Q: The target is an SH2 domain-containing protein from Anguilliformes.

Target sequence: MFHSIYYGKISREETERLLEKYGMEGSFLARDSESVPGAFCLCVRRASFVHTYRIYWCAEGWSIKTSPEVKMQSFETLDKLIDCCRRGASDKMAALLHPLDRRALPQAGPNKELSYMEM

Starting nanobody, numbered sequentially: QVQLQESGGGLVQAGGSLRLSCAASERTASRAAMGWFRQGPGKEREFAAAISFVFEETYYADSVKGRFTISRDNDKNTVYLQMNSLKPDDTAVYYCAALNIFRSGAALRPEKYDYWGQGTQVTVSS

The two are predicted to dock like this:
């Protein structure tokens, strides 16, 4: 799952455009964090806004920050993290309803296909 | 510092099999990926196989696809390369490498890897 929703190094503005043009309520994607190498941003469309949650690698694995007051749970893989977020719907974060699969999008521009050769 | 230790190389007849192992000194040494690269006589080091922990995917060079299988043992911090149907052209020094920090487009590129093993010789006789 994570690889199909990972859009690489795209801006916040491009993220908003993609989710608005091709997404719906609860559509989500992931991109690189601009400030922390090796970290990701999970971006979710909800109520005309894009909510952004940071995913960090820490000593116990992958963690997602949803609220300053919530103790972060760690996951061995990003797929397990996303699955937990999808099953454990919470008022701490927007619901992850519809993965915006990069490979299912129309060829609207010069999209470089992320392949195993570019990993 | 992370240390990678390869084992399992040797001499084998064409059509045979070998299993290479790469043990990392620390469990967190390879947070993003581990890979196998090889250098044949008079050739540059080339990609053979990699496993991404970020995408949970495996990648293979066309020359080894269908014959080689990369896998991981999470309990032992070890990555394996199962090499079947070996050919004389597979003769090379095989290097294990680890990528600690995820970078898009890095897993197949030797210059992007942070840590390297010393190499293990694989020789396939006809």
């Amino acid at each position: 799952m994570f690889h199909s929703i990972y859009y690489g190094k795209i801006s916040r503005e491009e993220t908003e455009r993609l989710l608005e043009k091709y997404g719906m309520e609860g559509s989500f994607l992931a991109r690189d964090s601009e400030s922390v190498p090796g970290a990701f941003c999970l971006c979710v469309r909800r109520a005309s806004f894009v909510h952004t949650y940071r995913i960090y690698w820490c000593a116990e694995g992958w963690s997602i920050k949803t609220s300053p007051e919530v103790k972060m749970q760690s996951f061995e893989t990003l797929d397990k993290l996303i699955d937990c977020c999808r099953r454990g719907a919470s008022d701490k974060m927007a619901a992850l309803l519809h993965p915006l699969d990069r490979r299912a999008l129309p060829q609207a521009g010069p999209n470089k296909e992320l392949s195993y050769m570019e990993m | 510092q992370v240390q990678l230790q390869e084992s399992g190389g040797g001499l084998v007849q064409a059509g045979g099999s070998l299993r290479l192992s790469c043990a990392a000194s620390e469990r967190t040494a390879s947070r993003a990926a581990m890979g196998w690269f090889r250098q044949g006589p008079g050739k540059e080091r080339e990609f053979a196989a990699a496993i991404s922990f970020v995408f949970e995917e495996t990648y293979y060079a066309d020359s080894v696809k269908g014959r080689f299988t990369i896998s991981r043992d999470n309990d032992k911090n070890t990555v394996y390369l199962q090499m079947n149907s070996l050919k004389p052209d597979d003769t090379a020094v095989y290097y294990c490498a680890a990528l600690n920090i995820f970078r898009s487009g890095a897993a197949l590129r030797p210059e992007k890897y942070d840590y390297w093993g010393q190499g293990t010789q694989v020789t396939v006789s006809s």

A: Every structure and binding effect discussed here is computed rather than measured.

Q: The first round is S104P, in the binder's CDR3. What does the serine touch, and what happens?

A: Its contacts are unknown, since the starting design has no reliable placement on the target. The substitution is predicted to destabilize the complex and is not kept. The variant cannot be placed either, so there is no structural explanation.

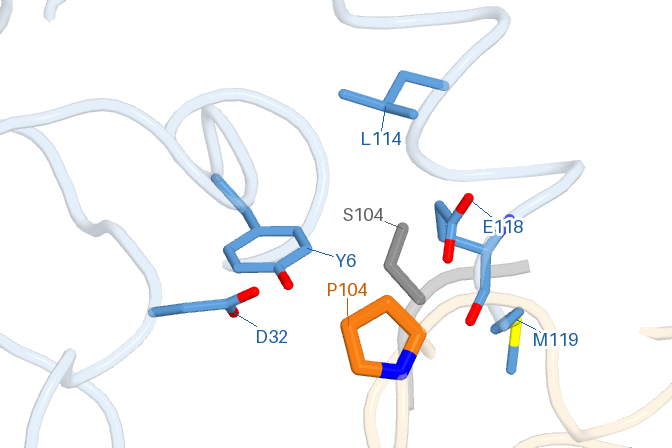
Binder substitution S104P near target Y6, D32, L114, E118 and M119, with the old side chain gray, the new one orange and target residues blue. Dashes in these pictures mark polar contacts in a single prediction; the text goes by what most predictions agree on, which may be fewer bonds.

Q: What about A32M in CDR1, F55L in CDR2 and D114N in CDR3 together?

A: None of the original residues has an assignable partner. The trio is predicted to destabilize the complex, so the starting design remains the parent sequence. The binding mode is still uncertain, and the three effects cannot be separated.

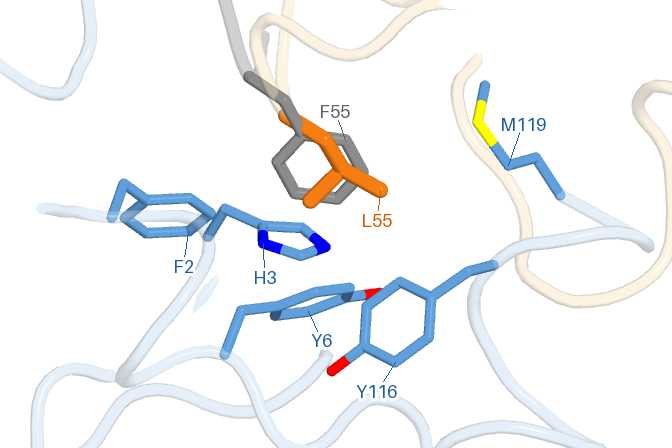
F55L with target F2, H3, Y6, Y116 and M119.

Q: Suppose S104P is combined with S52N in CDR2 and L108I in CDR3.

A: With the original contacts again unknown, the prediction is a less stable complex, and the set is dropped. No dependable arrangement emerges to show why.

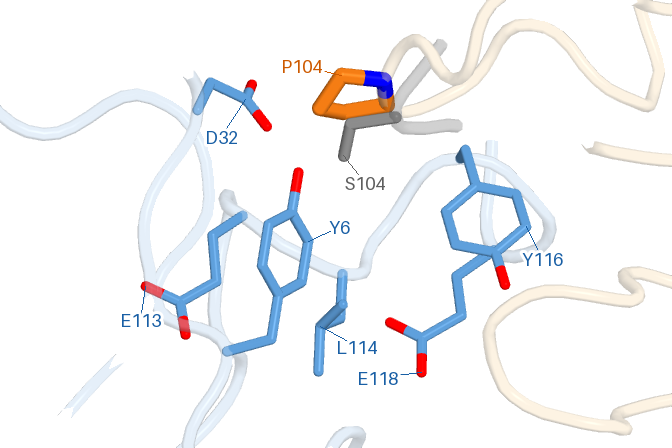
S104P with target Y6, D32, E113, L114, Y116 and E118.

Q: And S52N alone, swapping a small hydroxyl for a larger amide?

A: Binder S52 has no known partner. Asparagine is predicted to destabilize the complex and is set aside. Its position against the target is too uncertain to suggest a cause.

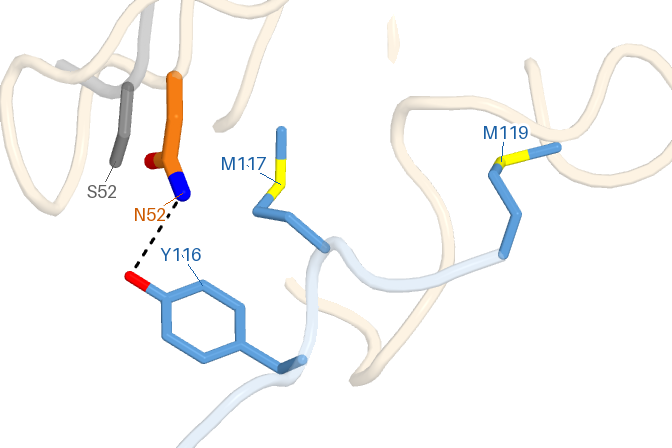
S52N with target Y116, M117 and M119.

Q: How does L108I fare by itself?

A: The leucine's contacts are unresolved, and predicted stability is essentially unchanged, so the parent sequence stays. Isoleucine has the same size and hydrophobic character, though this variant also lacks a trustworthy model of the complex.

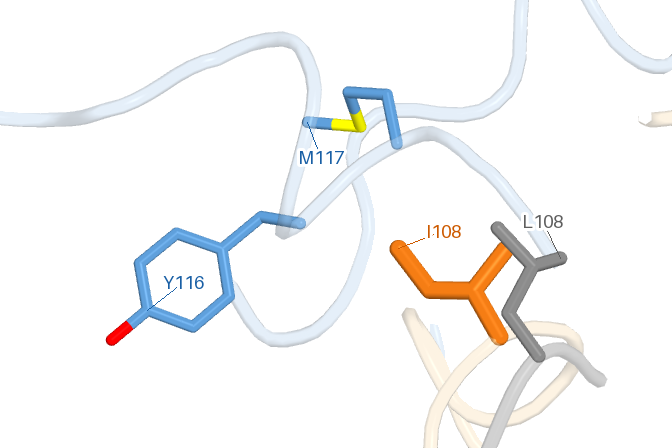
L108I with target Y116 and M117.

Q: What if three binder alanines grow, with A33F in CDR1 and A106L and A107R in CDR3?

A: What the alanines touch is unknown. Together the substitutions are predicted to destabilize the complex, and none is retained. The added bulk might disturb the loops, but no credible docking is available to support that idea.

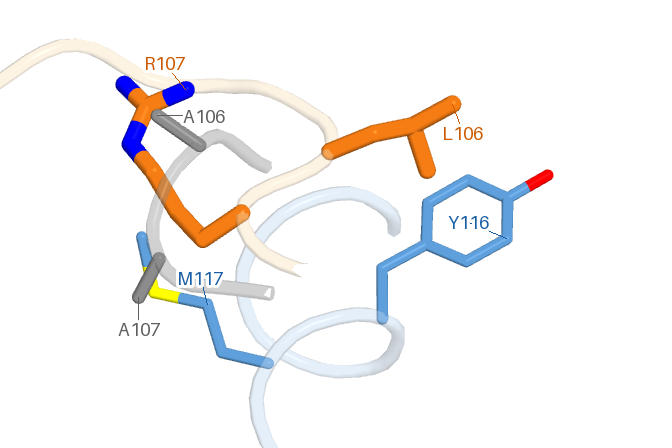
A106L and A107R with target Y116 and M117, the old binder laid onto the new pose.

Q: R103E reverses a charge in CDR3. What does that do?

A: The arginine has no identifiable partner. This substitution is predicted to stabilize the complex greatly, and the variant becomes the parent sequence. The binder now takes up a defined position, yet its E103 makes no lasting contact with the target. The benefit may come through loop shape or overall charge, since direct contacts do not account for it.

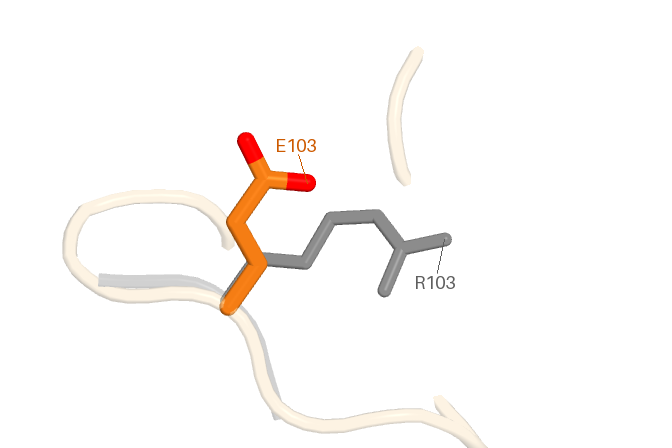
R103E, with no target residue close enough to draw.

Q: On that parent sequence, what does T28S do in CDR1?

A: Binder T28 has no persistent contact with the target. Removing its methyl group is predicted to stabilize the complex, and S28 is carried forward. Serine makes no regular contact either. Losing the branch next to the backbone might let CDR1 settle more easily, but the contacts give no explanation.

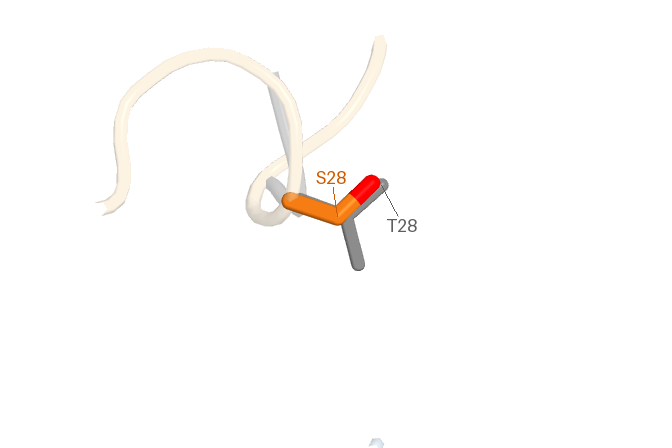
T28S, with no target residue near enough to show.

Q: How does L108I behave in this background?

A: Binder L108 rests against M119, the last residue of the target chain. The substitution leaves predicted stability about where it is, and leucine stays. Isoleucine reaches the same methionine, which suggests that this hydrophobic contact tolerates either branching pattern.

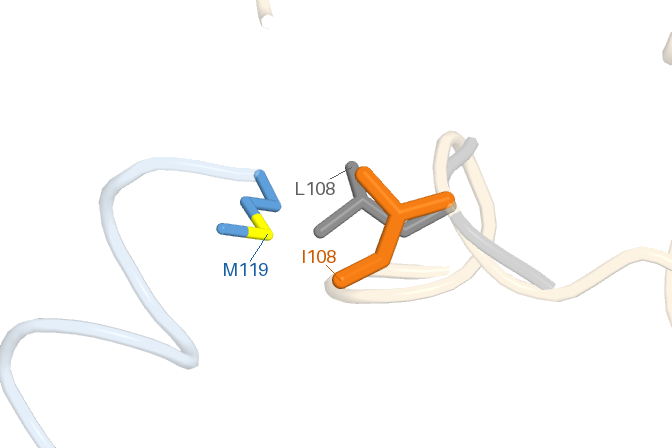
L108I with target M119.

Q: Consider F55S in CDR2 with G105K and L108Y in CDR3. What do those positions hold?

A: Binder F55 sits against target F2, H3, Y6 and M119. Binder G105 forms a backbone-to-backbone hydrogen bond with that methionine, and binder L108 leans on it too. The combination is predicted to destabilize the complex severely and is discarded.

The variant has no reliable placement. Serine cannot cover the surface a phenyl ring does, lysine may hinder the close backbone approach that glycine allows, and tyrosine may crowd target M119. Any of these could be responsible.

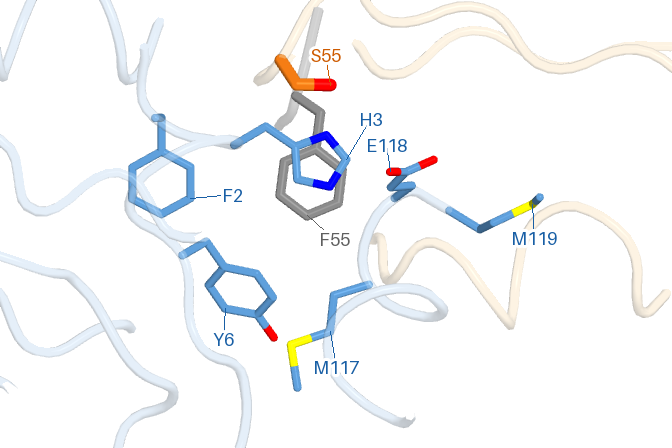
F55S with target F2, H3, Y6, M117, E118 and M119, the variant laid onto the earlier design's pose.

Q: What about R31H in CDR1?

A: Binder R31 lies against W57, on a target strand. A large destabilization of the complex is predicted, so arginine stays. With histidine, the binding mode becomes uncertain. Arginine's long, flexible chain and flat, positive tip suit a tryptophan surface, and a shorter, mostly neutral ring probably cannot reproduce that fit.

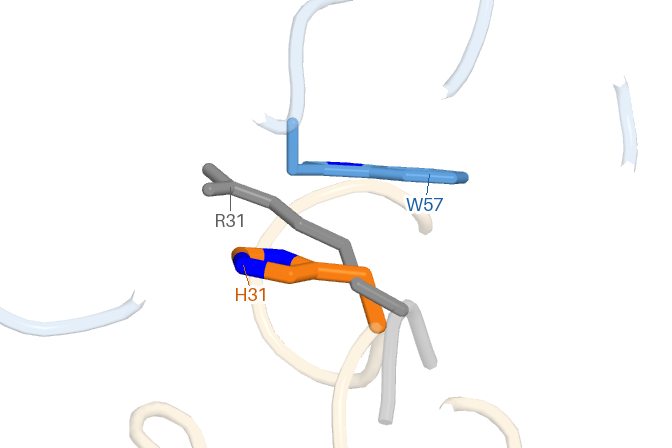
R31H with target W57.

Q: What does S52N do to the current parent sequence?

A: Binder S52 has no consistent partner on the target. The substitution is predicted to be roughly neutral for the complex and is not adopted. Asparagine also stays out of regular contact, so there is apparently little here to gain or lose.

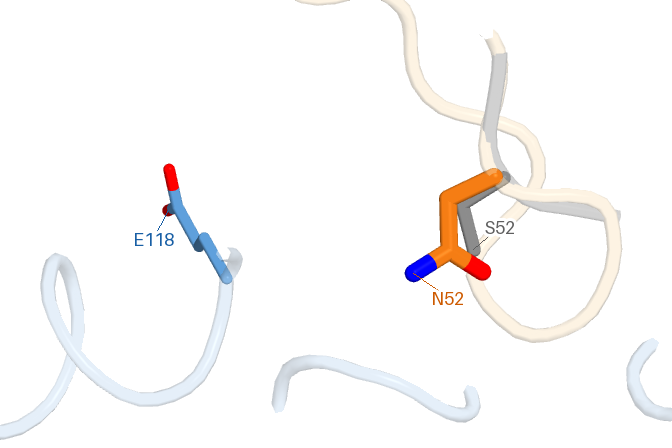
S52N with target E118.

Q: And S104P on the same parent sequence?

A: Binder S104 touches Y6, in a target loop. Proline is predicted to destabilize the complex sharply, and the serine remains. The variant no longer docks convincingly. Proline restricts the backbone and removes its hydrogen-bond donor, which CDR3 may not accommodate with its present neighbors.

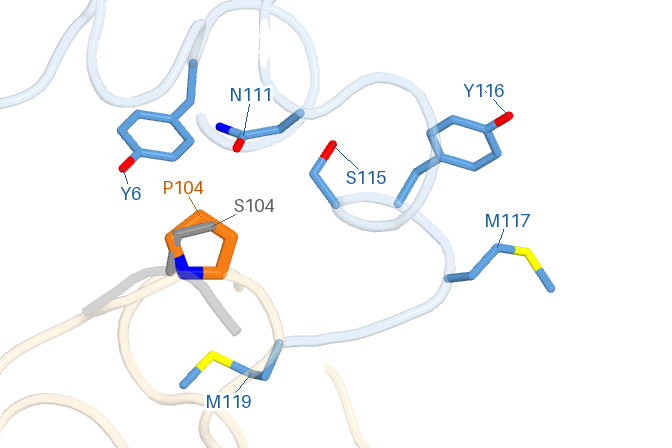
S104P with target Y6, N111, S115, Y116, M117 and M119.

Q: What happens when S52N and S104P come together with N100V in CDR3?

A: Of the three original residues, only S104 holds a steady contact, with target Y6. The set is predicted to stabilize the complex, and all three substitutions enter the parent sequence.

Binder P104 now lies against target Y6 and Y116, binder N52 just grazes target M119, and binder V100 makes no lasting contact. In CDR1, binder R27 gains contacts with target W57 and E60. Proline's ring suits tyrosine surfaces, and valine may favor a loop shape that can accept it. However, N100V never appears alone, so the credit belongs to the combination. A substitution predicted to be harmful by itself can still be part of a favorable set.

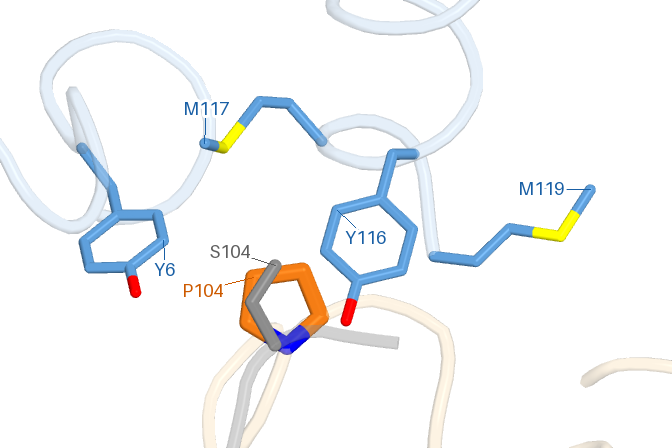
S104P with target Y6, Y116, M117 and M119.

Q: What does F102Q do in CDR3?

A: Binder F102 nestles against target Y6 and F40. Glutamine is predicted to destabilize the complex substantially and is rejected. It still reaches target F40 but loses Y6, and binder P104 loses that tyrosine as well. The phenyl ring probably both joins the two target aromatics and holds the neighboring stretch of CDR3 in place, which a flexible polar side chain does poorly.

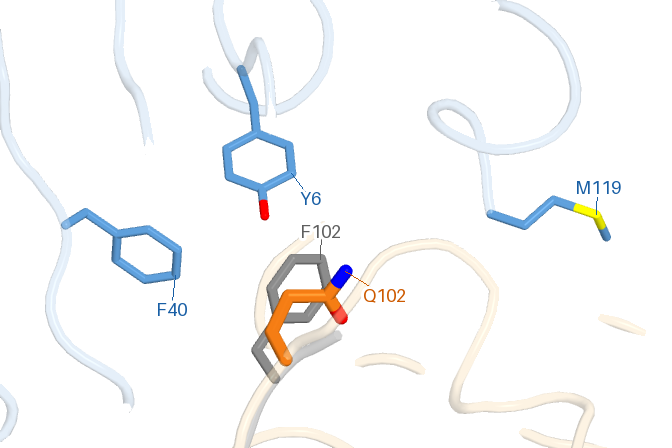
F102Q with target Y6, F40 and M119.

Q: How about E56G in CDR2?

A: Binder E56 contacts target T77 and D79, putting its negative charge close to the aspartate's. For glycine, the prediction is a far less stable complex, so glutamate stays. The variant has no well-defined placement. Any relief from charge repulsion is seemingly outweighed by lost packing or a floppier CDR2. Nearby like charges are not enough reason to remove a side chain.

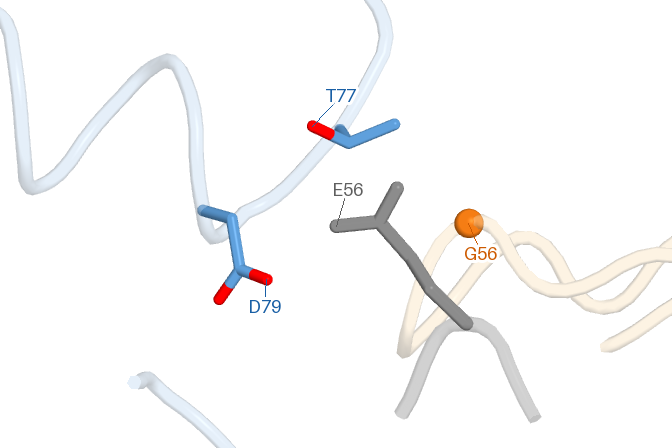
E56G with target T77 and D79.

Q: What comes of S30L in CDR1?

A: Binder S30 has no sustained contact with the target. Leucine is predicted to stabilize the complex and joins the parent sequence. It makes no steady contact itself, but the adjacent binder R31 gains a hydrogen bond to the backbone of target G38 and a contact with target W62. The leucine plausibly shapes CDR1 so that the arginine is better seated.

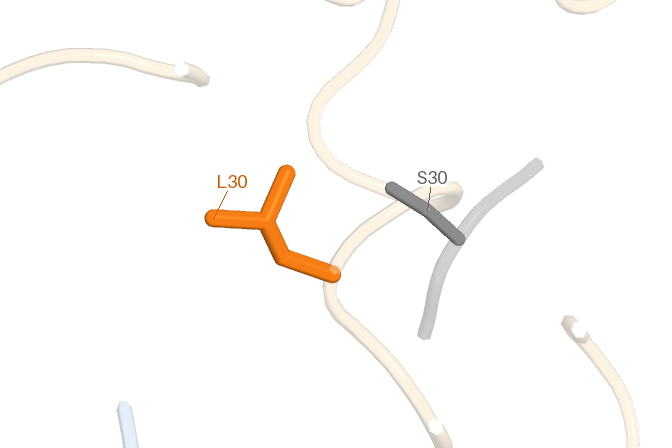
S30L, with no target residue within drawing range.

Q: And R31W, beside that leucine?

A: Binder R31 now lies against target W57 and W62 while hydrogen bonding to the backbone of target G38. Tryptophan is predicted to destabilize the complex heavily, so it is not kept. As with histidine, no reliable arrangement remains. Aromatic partners evidently do not guarantee that another ring will fit, and this site seems to need arginine's reach, flexibility and hydrogen-bonding tip.

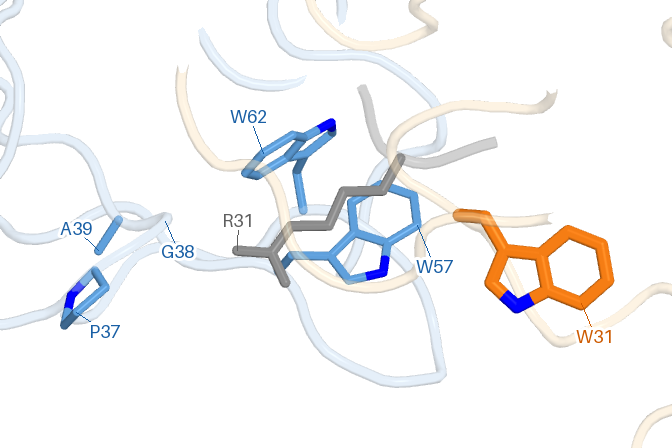
R31W with target P37, G38, A39, W57 and W62.

Q: Which design is best overall?

A: It is the one carrying T28S, S30L, S52N, N100V, R103E and S104P. It is predicted to form a far more stable complex than the starting design, with a confidently modelled interface.

Its sequence is: QVQLQESGGGLVQAGGSLRLSCAASERSALRAAMGWFRQGPGKEREFAAAINFVFEETYYADSVKGRFTISRDNDKNTVYLQMNSLKPDDTAVYYCAALVIFEPGAALRPEKYDYWGQGTQVTVSS

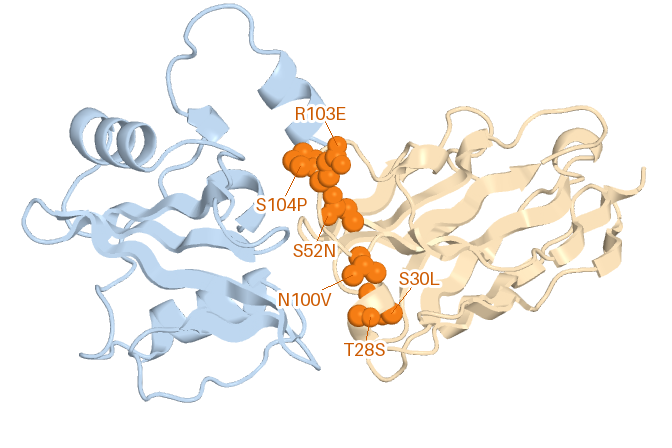
The whole final complex, with the target pale blue, the binder pale orange and the side chains that differ from the start as orange spheres.

Q: What does this target want from a binder?

A: The predictions favor hydrophobic side chains against its aromatic surface. Binder F102 spans target Y6 and F40, binder F55 covers target F2, H3, Y6 and M119, and binder V54 meets target F2, F40 and L78. Binder I101 adds a contact with target P37.

At the end of the target chain, they favor binder G105 for its backbone hydrogen bond to target M119, with binder Y59 and a leucine or isoleucine at 108 against the same residue. Binder P104 lies on target Y6, Y116 and M117, but is favored only in the company of N52 and V100.

Long, charged side chains complete the modelled interface. Binder R31 engages target W57, W62 and the G38 backbone, while binder R27 contacts target W57 and E60 and forms a salt bridge with target E76. Binder E56 rests on target T77 and D79, and binder E57 hydrogen bonds to target H3. Binder E103, S28 and L30 are also favored despite having no steady contacts, so positions next to the interface deserve attention.

The predictions argue against histidine or tryptophan at binder position 31, glutamine at 102, glycine at 56, arginine at 103, proline at 104 on its own, and the combination of F55S, G105K and L108Y.